Scientist: The target is a cold shock domain-containing protein from Anaerolineae, possibly just one domain of it, and the binder is a nanobody of 122 residues.

Target sequence: MGQRYRSTVKWFSNLKGYGFLNPISDGGRDIIIHQREVRRDRPDEYVQFHEGDRVEFTLTETDKGLRALEVQRV

Starting nanobody: QVQLVESGGGLVQAGASLRLSCAASGSIDDSYINQFGWYRQAPGKQRELVAAIVDGDGYTNYADSVKGRFTISRDRAKNMVYLQMNSLKPEDTAVYYCNFAQYSPSSERESWGQGTQVTVSS

Here is the predicted structure of the unmutated complex.
Amino acid sequence: MGQRYRSTVKWFSNLKGYGFLNPISDGGRDIIIHQREVRRDRPDEYVQFHEGDRVEFTLTETDKGLRALEVQRV
Amino acid sequence: QVQLVESGGGLVQAGASLRLSCAASGSIDDSYINQFGWYRQAPGKQRELVAAIVDGDGYTNYADSVKGRFTISRDRAKNMVYLQMNSLKPEDTAVYYCNFAQYSPSSERESWGQGTQVTVSS
């Protein structure tokens, strides 16, 4: 279980299931968020996000940049 | 600009299968995050996600109503995206659209196909 971080949603397409979070720190990189990595109470639940929503997550590095895992609204 | 042309729709009986094809043309820049998807719109309803696949890393996303019945796939060599639709139900009746989306932190660029009709009779 990795360290948990917090940030806010920069933008998210609820139709497409993809978007970005703002960096954790000033000068940092934007963070990829995909609907598949979102934590759900039920398997069939669709969690929606909007700009400015606060989220908690773990981070991983990919060849496309930083990606959020186990994403939860807070 | 990526252009998309769908094919494979038609009229079928409940329980049948169909495979939709989406031919993509144009240059795809692998330095961006690229996603292909199938969306559908039934009369009087809003367009909804059916299935999407992130090009390269292969993450998929399915509507719960189609999980276990539909499969999205990508053939990068032929620049095709497919939707295999099994165990079709009347509620799957809709116009199905192929979508391409290219993401960066500051923007999204996308293309839509013209759509292909799928009609499932009971």

Numbering runs sequentially along each chain, with no antibody scheme. What is the site like?

Colleague: It is mostly strand, with the target's K10, W11, S13, Y18, F20, I32 and H34. Its loops add L15, K16, D30 and K64, and a helix adds R36, so aromatic rings lie among several positive charges. All the structures here, and every verdict on whether binding rises, falls or holds, are computed rather than measured. The starting nanobody cannot be placed on the target with confidence.

Scientist: Does Y103L, in the nanobody's CDR3, weaken the interaction?

Colleague: No, the predicted interaction is essentially unaffected. Neither the aromatic tyrosine nor the smaller leucine gives a reliable pose, so there are no contacts to compare. The starting sequence remains the working design.

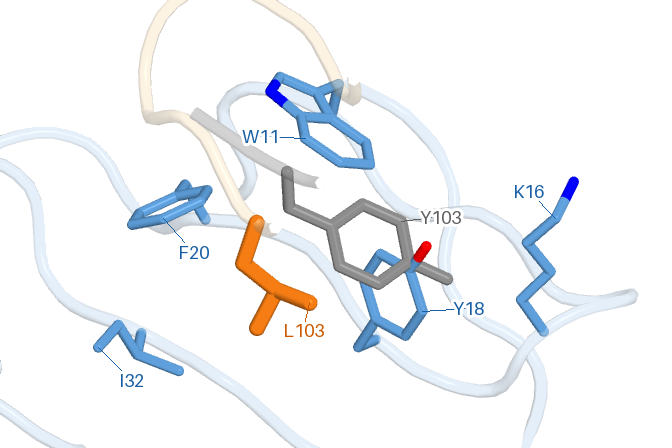
Y103L near the target's W11, K16, Y18, F20 and I32, with the old side chain gray, the new one orange and target residues blue. Here and below, any dashes link polar atoms that lie close in one sampled model; some don't hold up in repeat predictions, and the text doesn't count them.

Scientist: What's A101R, also in CDR3, likely to do to binding?

Colleague: Likely diminish it. A long, positive side chain replaces a methyl group, which might be unwelcome near a site rich in lysine. With both poses uncertain, that is only a guess. Alanine stays.

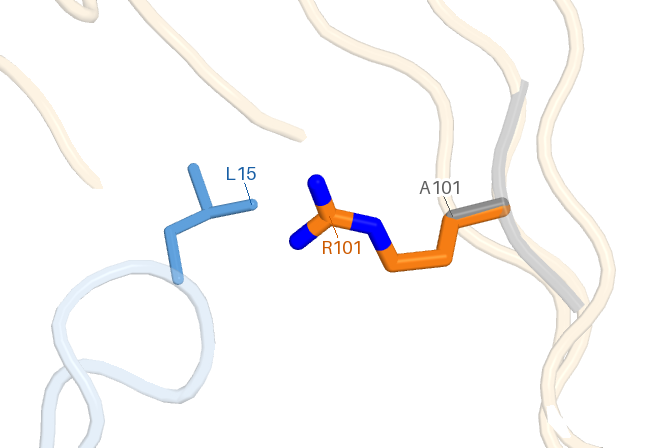
A101R near the target's L15, with the old binder laid onto the new pose.

Scientist: Would you label the S107G variant, further along CDR3, a gain, a loss or neutral?

Colleague: A large predicted gain. The nanobody now takes a credible pose, in which G107 just brushes the target's W11. So light a contact hardly explains the change. Glycine may let the loop turn in a way serine resists, or simply leave room beside the ring. S107G enters the working design.

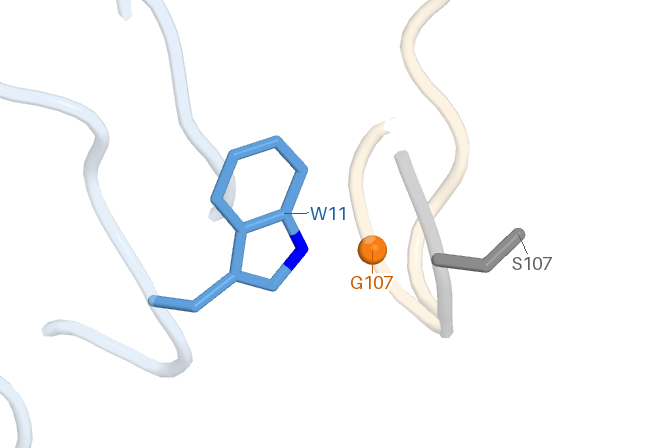
S107G beside the target's W11.

Scientist: Does the Q35L variant, in CDR1, hold on to the target more tightly?

Colleague: Seemingly not; its modelled grip loosens sharply. Q35 hydrogen-bonds to the backbone of the target's K16 and rests against its Y18. Leucine is similar in size but cannot make that bond, and the pose becomes uncertain. The bond may help in this design, so Q35 stays.

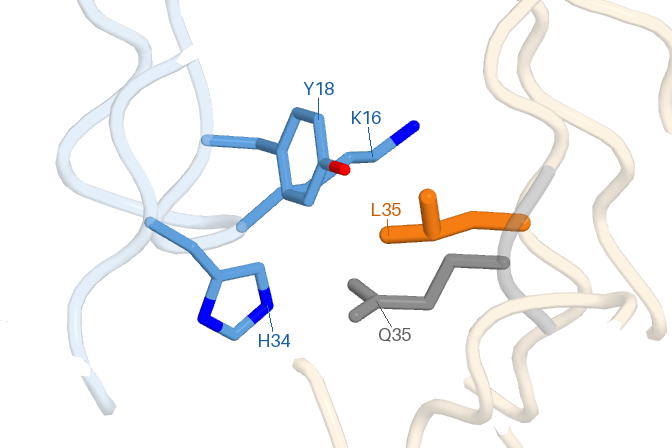
Q35L among the target's K16, Y18 and H34.

Scientist: Do D30E in CDR1 and S104G in CDR3 together weaken the interaction?

Colleague: Yes, the prediction is much weaker. The nanobody's D30 and S104 make backbone hydrogen bonds to the target's K64 and W11, respectively. The new residues could in principle do the same, yet no dependable pose remains. A second glycine might leave CDR3 too floppy, but the edits can't be separated. Neither is kept.

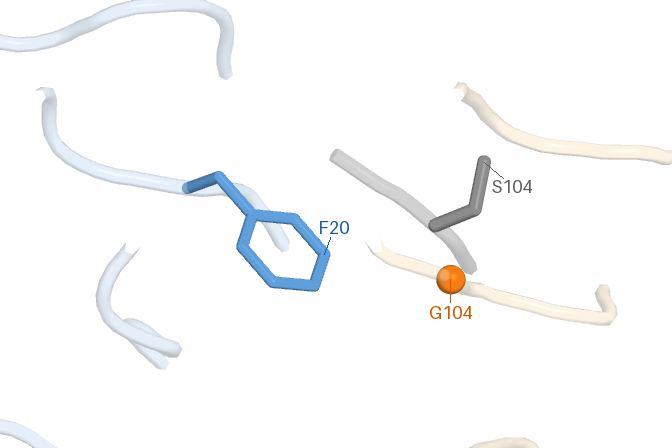
S104G near the target's F20, with the variant laid onto the earlier design's pose.

Scientist: What are S104W and G107F, both in CDR3, likely to do to binding?

Colleague: Likely diminish it greatly. Before the edits, S104 bonds through its backbone to the target's W11, and G107 grazes the same residue. Afterwards the nanobody has no clear placement. Adding rings to meet an aromatic surface sounds attractive, but one or both may crowd this close approach. Both edits are dropped.

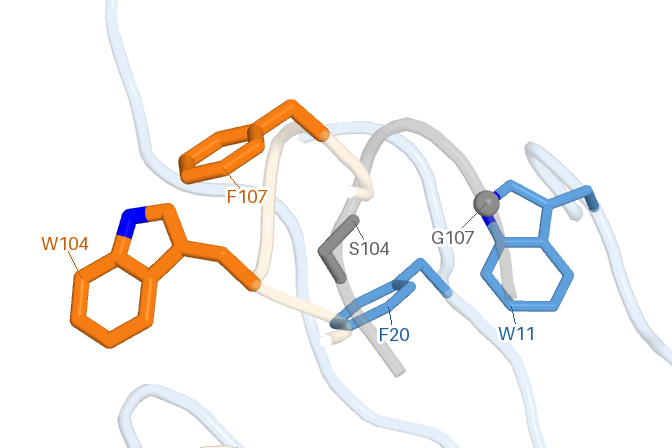
S104W and G107F near the target's W11 and F20.

Scientist: Is the variant with D30P in CDR1 and Y103S in CDR3 a gain, a loss or neutral?

Colleague: A large predicted loss, with no trustworthy pose. In the working design, Y103 lies against the target's W11, K16 and Y18, a span serine is too small to cover. Proline also constrains the backbone where the nanobody's D30 bonds to the target's K64. Either could be responsible, and neither carries forward.

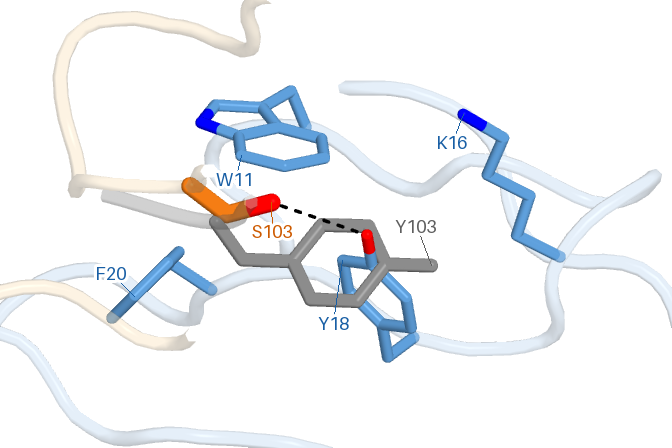
Y103S among the target's W11, K16, Y18 and F20.

Scientist: Does the Y32E variant, in CDR1, hold on more tightly?

Colleague: Seemingly not; its predicted grip stays similar. Tyrosine and glutamate both make a backbone hydrogen bond to the target's K64. Swapping a ring for an acid matters little, which suggests that the main chain does the work here. The working design keeps Y32.

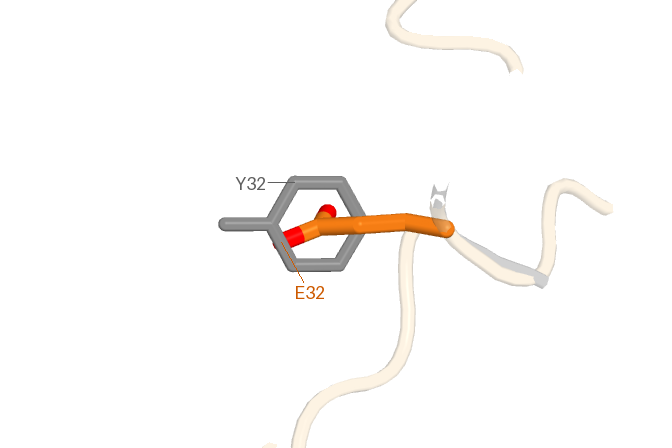
Y32E, with no target residue close enough to be drawn.

Scientist: Does S104T, in CDR3, weaken the interaction?

Colleague: No, the modelled interaction tightens. T104 keeps the backbone hydrogen bond to the target's W11, and neighbouring P105 gains one to the target's K10. Threonine's branched side chain favors an extended backbone, so it may steady the loop against that strand without adding much bulk. S104T joins S107G in the working design.

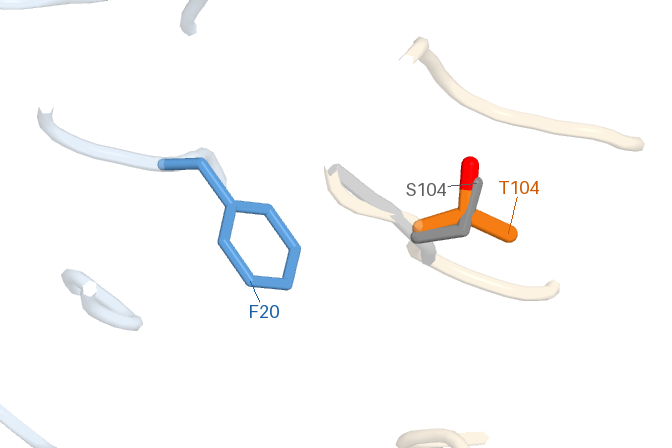
S104T near the target's F20.

Scientist: What are Y32P in CDR1 and S106R in CDR3 likely to do to binding?

Colleague: Likely diminish it a great deal. In the current working design, Y32 only skims the target's K64, and S106 its W11, yet the variant cannot be placed reliably. Those faint contacts don't explain it. Proline could reshape CDR1, or arginine could bring unwanted bulk and charge. The pair is set aside.

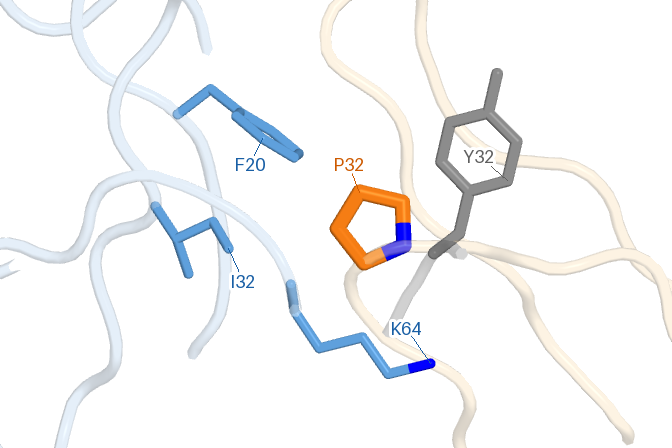
Y32P near the target's F20, I32 and K64.

Scientist: How would you label the variant with N99Q and Y103L, both in CDR3?

Colleague: A predicted loss. The longer Q99 hydrogen-bonds to the target's K16, which N99 only grazes. But L103 retains just the target's Y18, giving up W11 and K16.

The rest of the interface shifts too. The nanobody's Y39 trades contact with the target's L15 for a hydrogen bond to K16, while the nanobody's L49 and V54 settle against L15 and Y18, respectively. Meanwhile, its P105 loses the bond to K10, and its E110 the salt bridge to K16. The new contacts apparently don't make up for the old, and neither edit is kept.

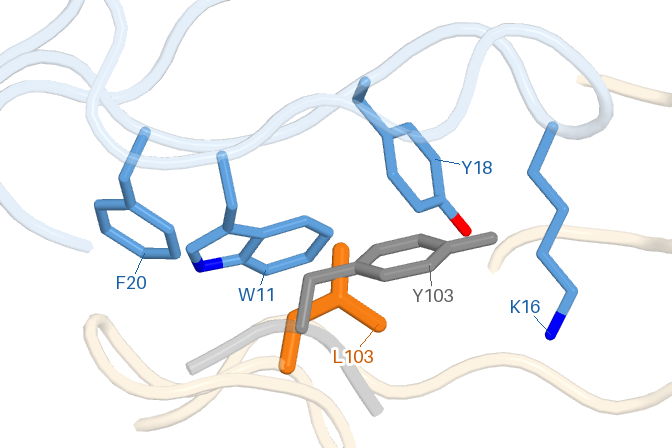
Y103L among the target's W11, K16, Y18 and F20.

Scientist: Does the variant with D30Y in CDR1 and P105Q in CDR3 hold on more tightly?

Colleague: Seemingly not; its predicted grip is far looser, and the pose is in doubt. P105 makes backbone hydrogen bonds to the target's K10 and W11 and nestles against the target's F20 and D30. Glutamine lacks the rigid ring that may organize those contacts. However, the nanobody's own D30, with its backbone bond to K64, changes too, so the cause is unresolved. Both original residues stay.

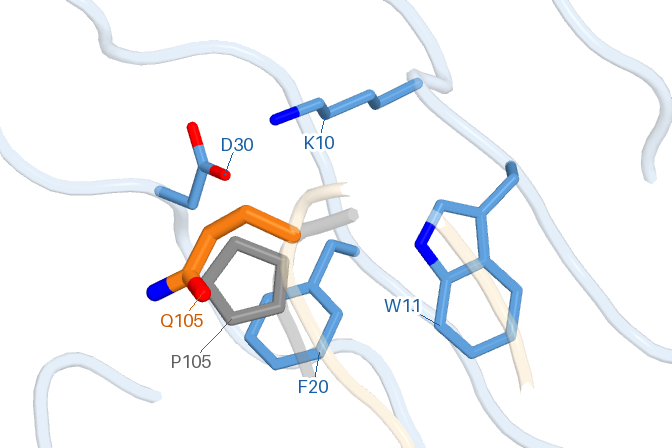
P105Q among the target's K10, W11, F20 and D30.

Scientist: Does Y103L alone weaken the interaction in the current working design?

Colleague: Yes, it is predicted to weaken it. Leucine still meets the target's W11 and Y18 but no longer reaches K16. The nanobody's Q35 and L49 gain contact with the target's Y18 and L15, without making up the difference. Tyrosine's broad ring probably suits a spot between aromatics and a lysine. The same edit may have looked neutral at the start because there was no settled interface to disturb. Y103 stays.

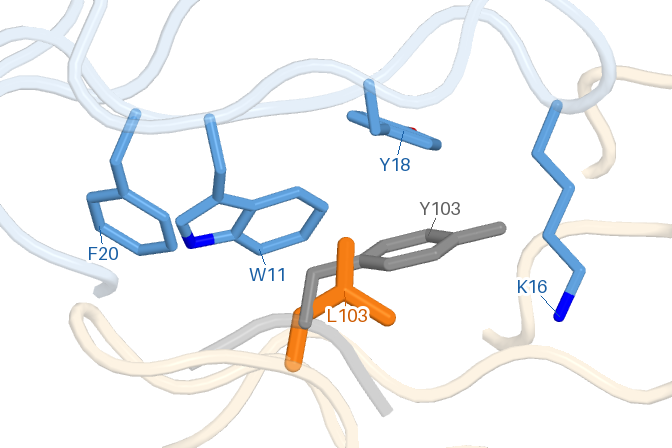
Y103L near the target's W11, K16, Y18 and F20.

Scientist: What's Y32P by itself likely to do to binding?

Colleague: Likely diminish it severely. A light touch on the target's K64 gives way to an uncertain pose, so this edit can do the damage without S106R. Since glutamate is tolerated here in an earlier design, proline's restricted backbone is a likelier cause than the missing aromatic ring. It is not adopted.

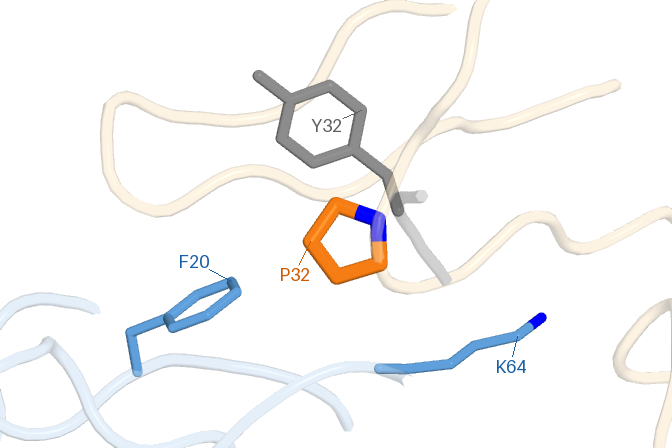
Y32P near the target's F20 and K64.

Scientist: Gain, loss or neutral for Q35L in CDR1 together with Y103L in CDR3?

Colleague: A predicted loss, though a pose survives. L35 sits against the target's K16 and Y18, which Q35 only brushes in this working design, while L103 keeps Y18 alone. Again the nanobody's Y39 leaves L15 to hydrogen-bond with K16, its L49 and V54 meet L15 and Y18, and its P105 loses the bond to K10.

So leucine can fit at position 35, but Y103L is already a loss alone and Q35L doesn't rescue it. The working design is unchanged.

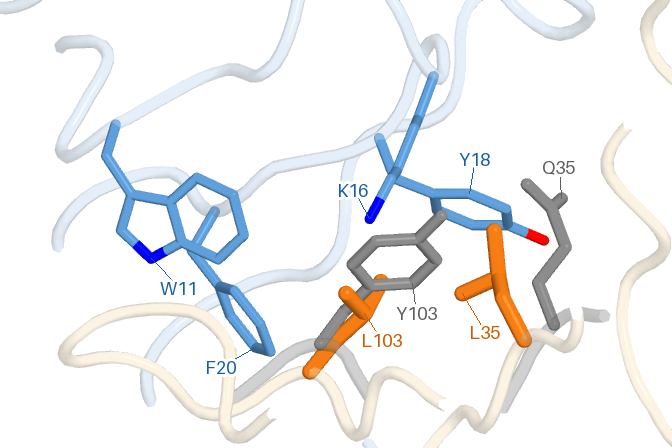
Y103L and Q35L among the target's W11, K16, Y18 and F20.

Scientist: Does the variant combining Y32P and Y103L hold on more tightly?

Colleague: Seemingly not; its modelled grip loosens, though less drastically than with Y32P alone. P32 now presses against the target's I32 and K64. L103 meets the target's W11, Y18, G19 and F20, but misses K16.

The nanobody's D30 swaps its backbone bond to K64 for a salt bridge, and its Q35 gains contact with Y18 and a hydrogen bond to H34. Its I33 and Y39 lose their contacts with K64 and K16, respectively. Proline thus seems to be accommodated in a rearranged interface, though the contacts don't say why Y103L allows that. Neither edit is retained.

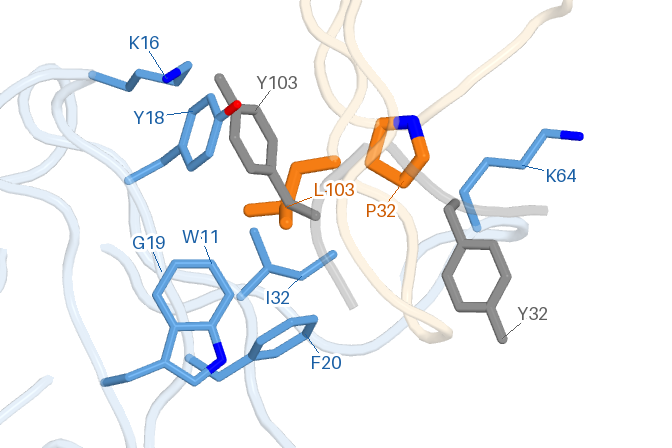
Y103L and Y32P among the target's W11, K16, Y18, G19, F20, I32 and K64.

Scientist: Do I33T in CDR1 and V54D in CDR2 weaken the interaction?

Colleague: No, the predicted interaction tightens. T33 keeps isoleucine's contacts with the target's Y18 and I32, while letting go of K64. Where V54 only grazes Y18, D54 rests against it, hydrogen-bonds to it and forms a salt bridge with the target's R36. The nanobody's Q35 also settles against Y18. An acid suits a spot offering both a tyrosine hydroxyl and an arginine, but neither edit is tested alone, so the credit belongs to the pair. Both enter the working design.

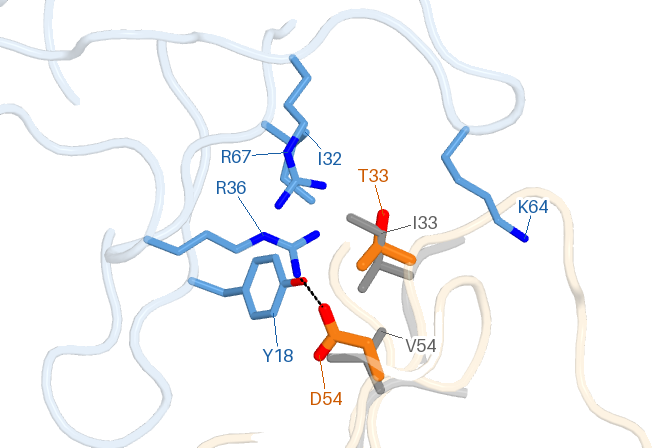
I33T and V54D among the target's Y18, I32, R36, K64 and R67.

Scientist: Which design comes out best overall?

Colleague: The one carrying I33T, V54D, S104T and S107G. It is predicted to bind far better than the start, although confidence in its interface is only moderate.

Final nanobody: QVQLVESGGGLVQAGASLRLSCAASGSIDDSYTNQFGWYRQAPGKQRELVAAIDDGDGYTNYADSVKGRFTISRDRAKNMVYLQMNSLKPEDTAVYYCNFAQYTPSGERESWGQGTQVTVSS

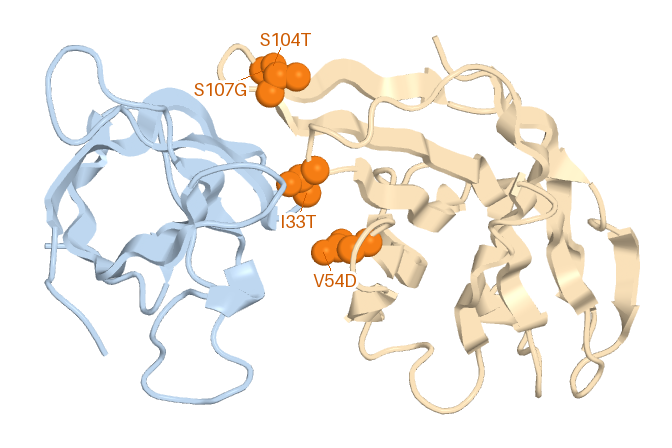
The whole final complex, with the target pale blue, the binder pale orange and the side chains that differ from the start as orange spheres.

Scientist: So what does this target want from a binder?

Colleague: The predictions favor a CDR3 fitted closely around the target's W11. That means tyrosine at 103 to span W11, K16 and Y18, threonine at 104 and proline at 105 making backbone bonds to W11, and glycine at 107. P105 also covers the target's F20.

Around that core, they favor acidic and polar partners for the target's positive charges. The nanobody's E108 and E110 form salt bridges with K16, and N99 hydrogen-bonds to it. D54 and D57 pair with R36, and the nanobody's D30 offers its backbone to K64. Modestly sized T33 and Q35 lie against the target's Y18, while Y39 covers L15 and K16, and Y59 covers H34 and R36.

They disfavor a smaller side chain at 103, proline at 32, leucine at 35 and, on less certain structural grounds, arginine at 101. Bulky residues at 104, 106 and 107, and replacements for the nanobody's D30 or P105, also fare poorly, but only as parts of pairs, so those warnings are less specific.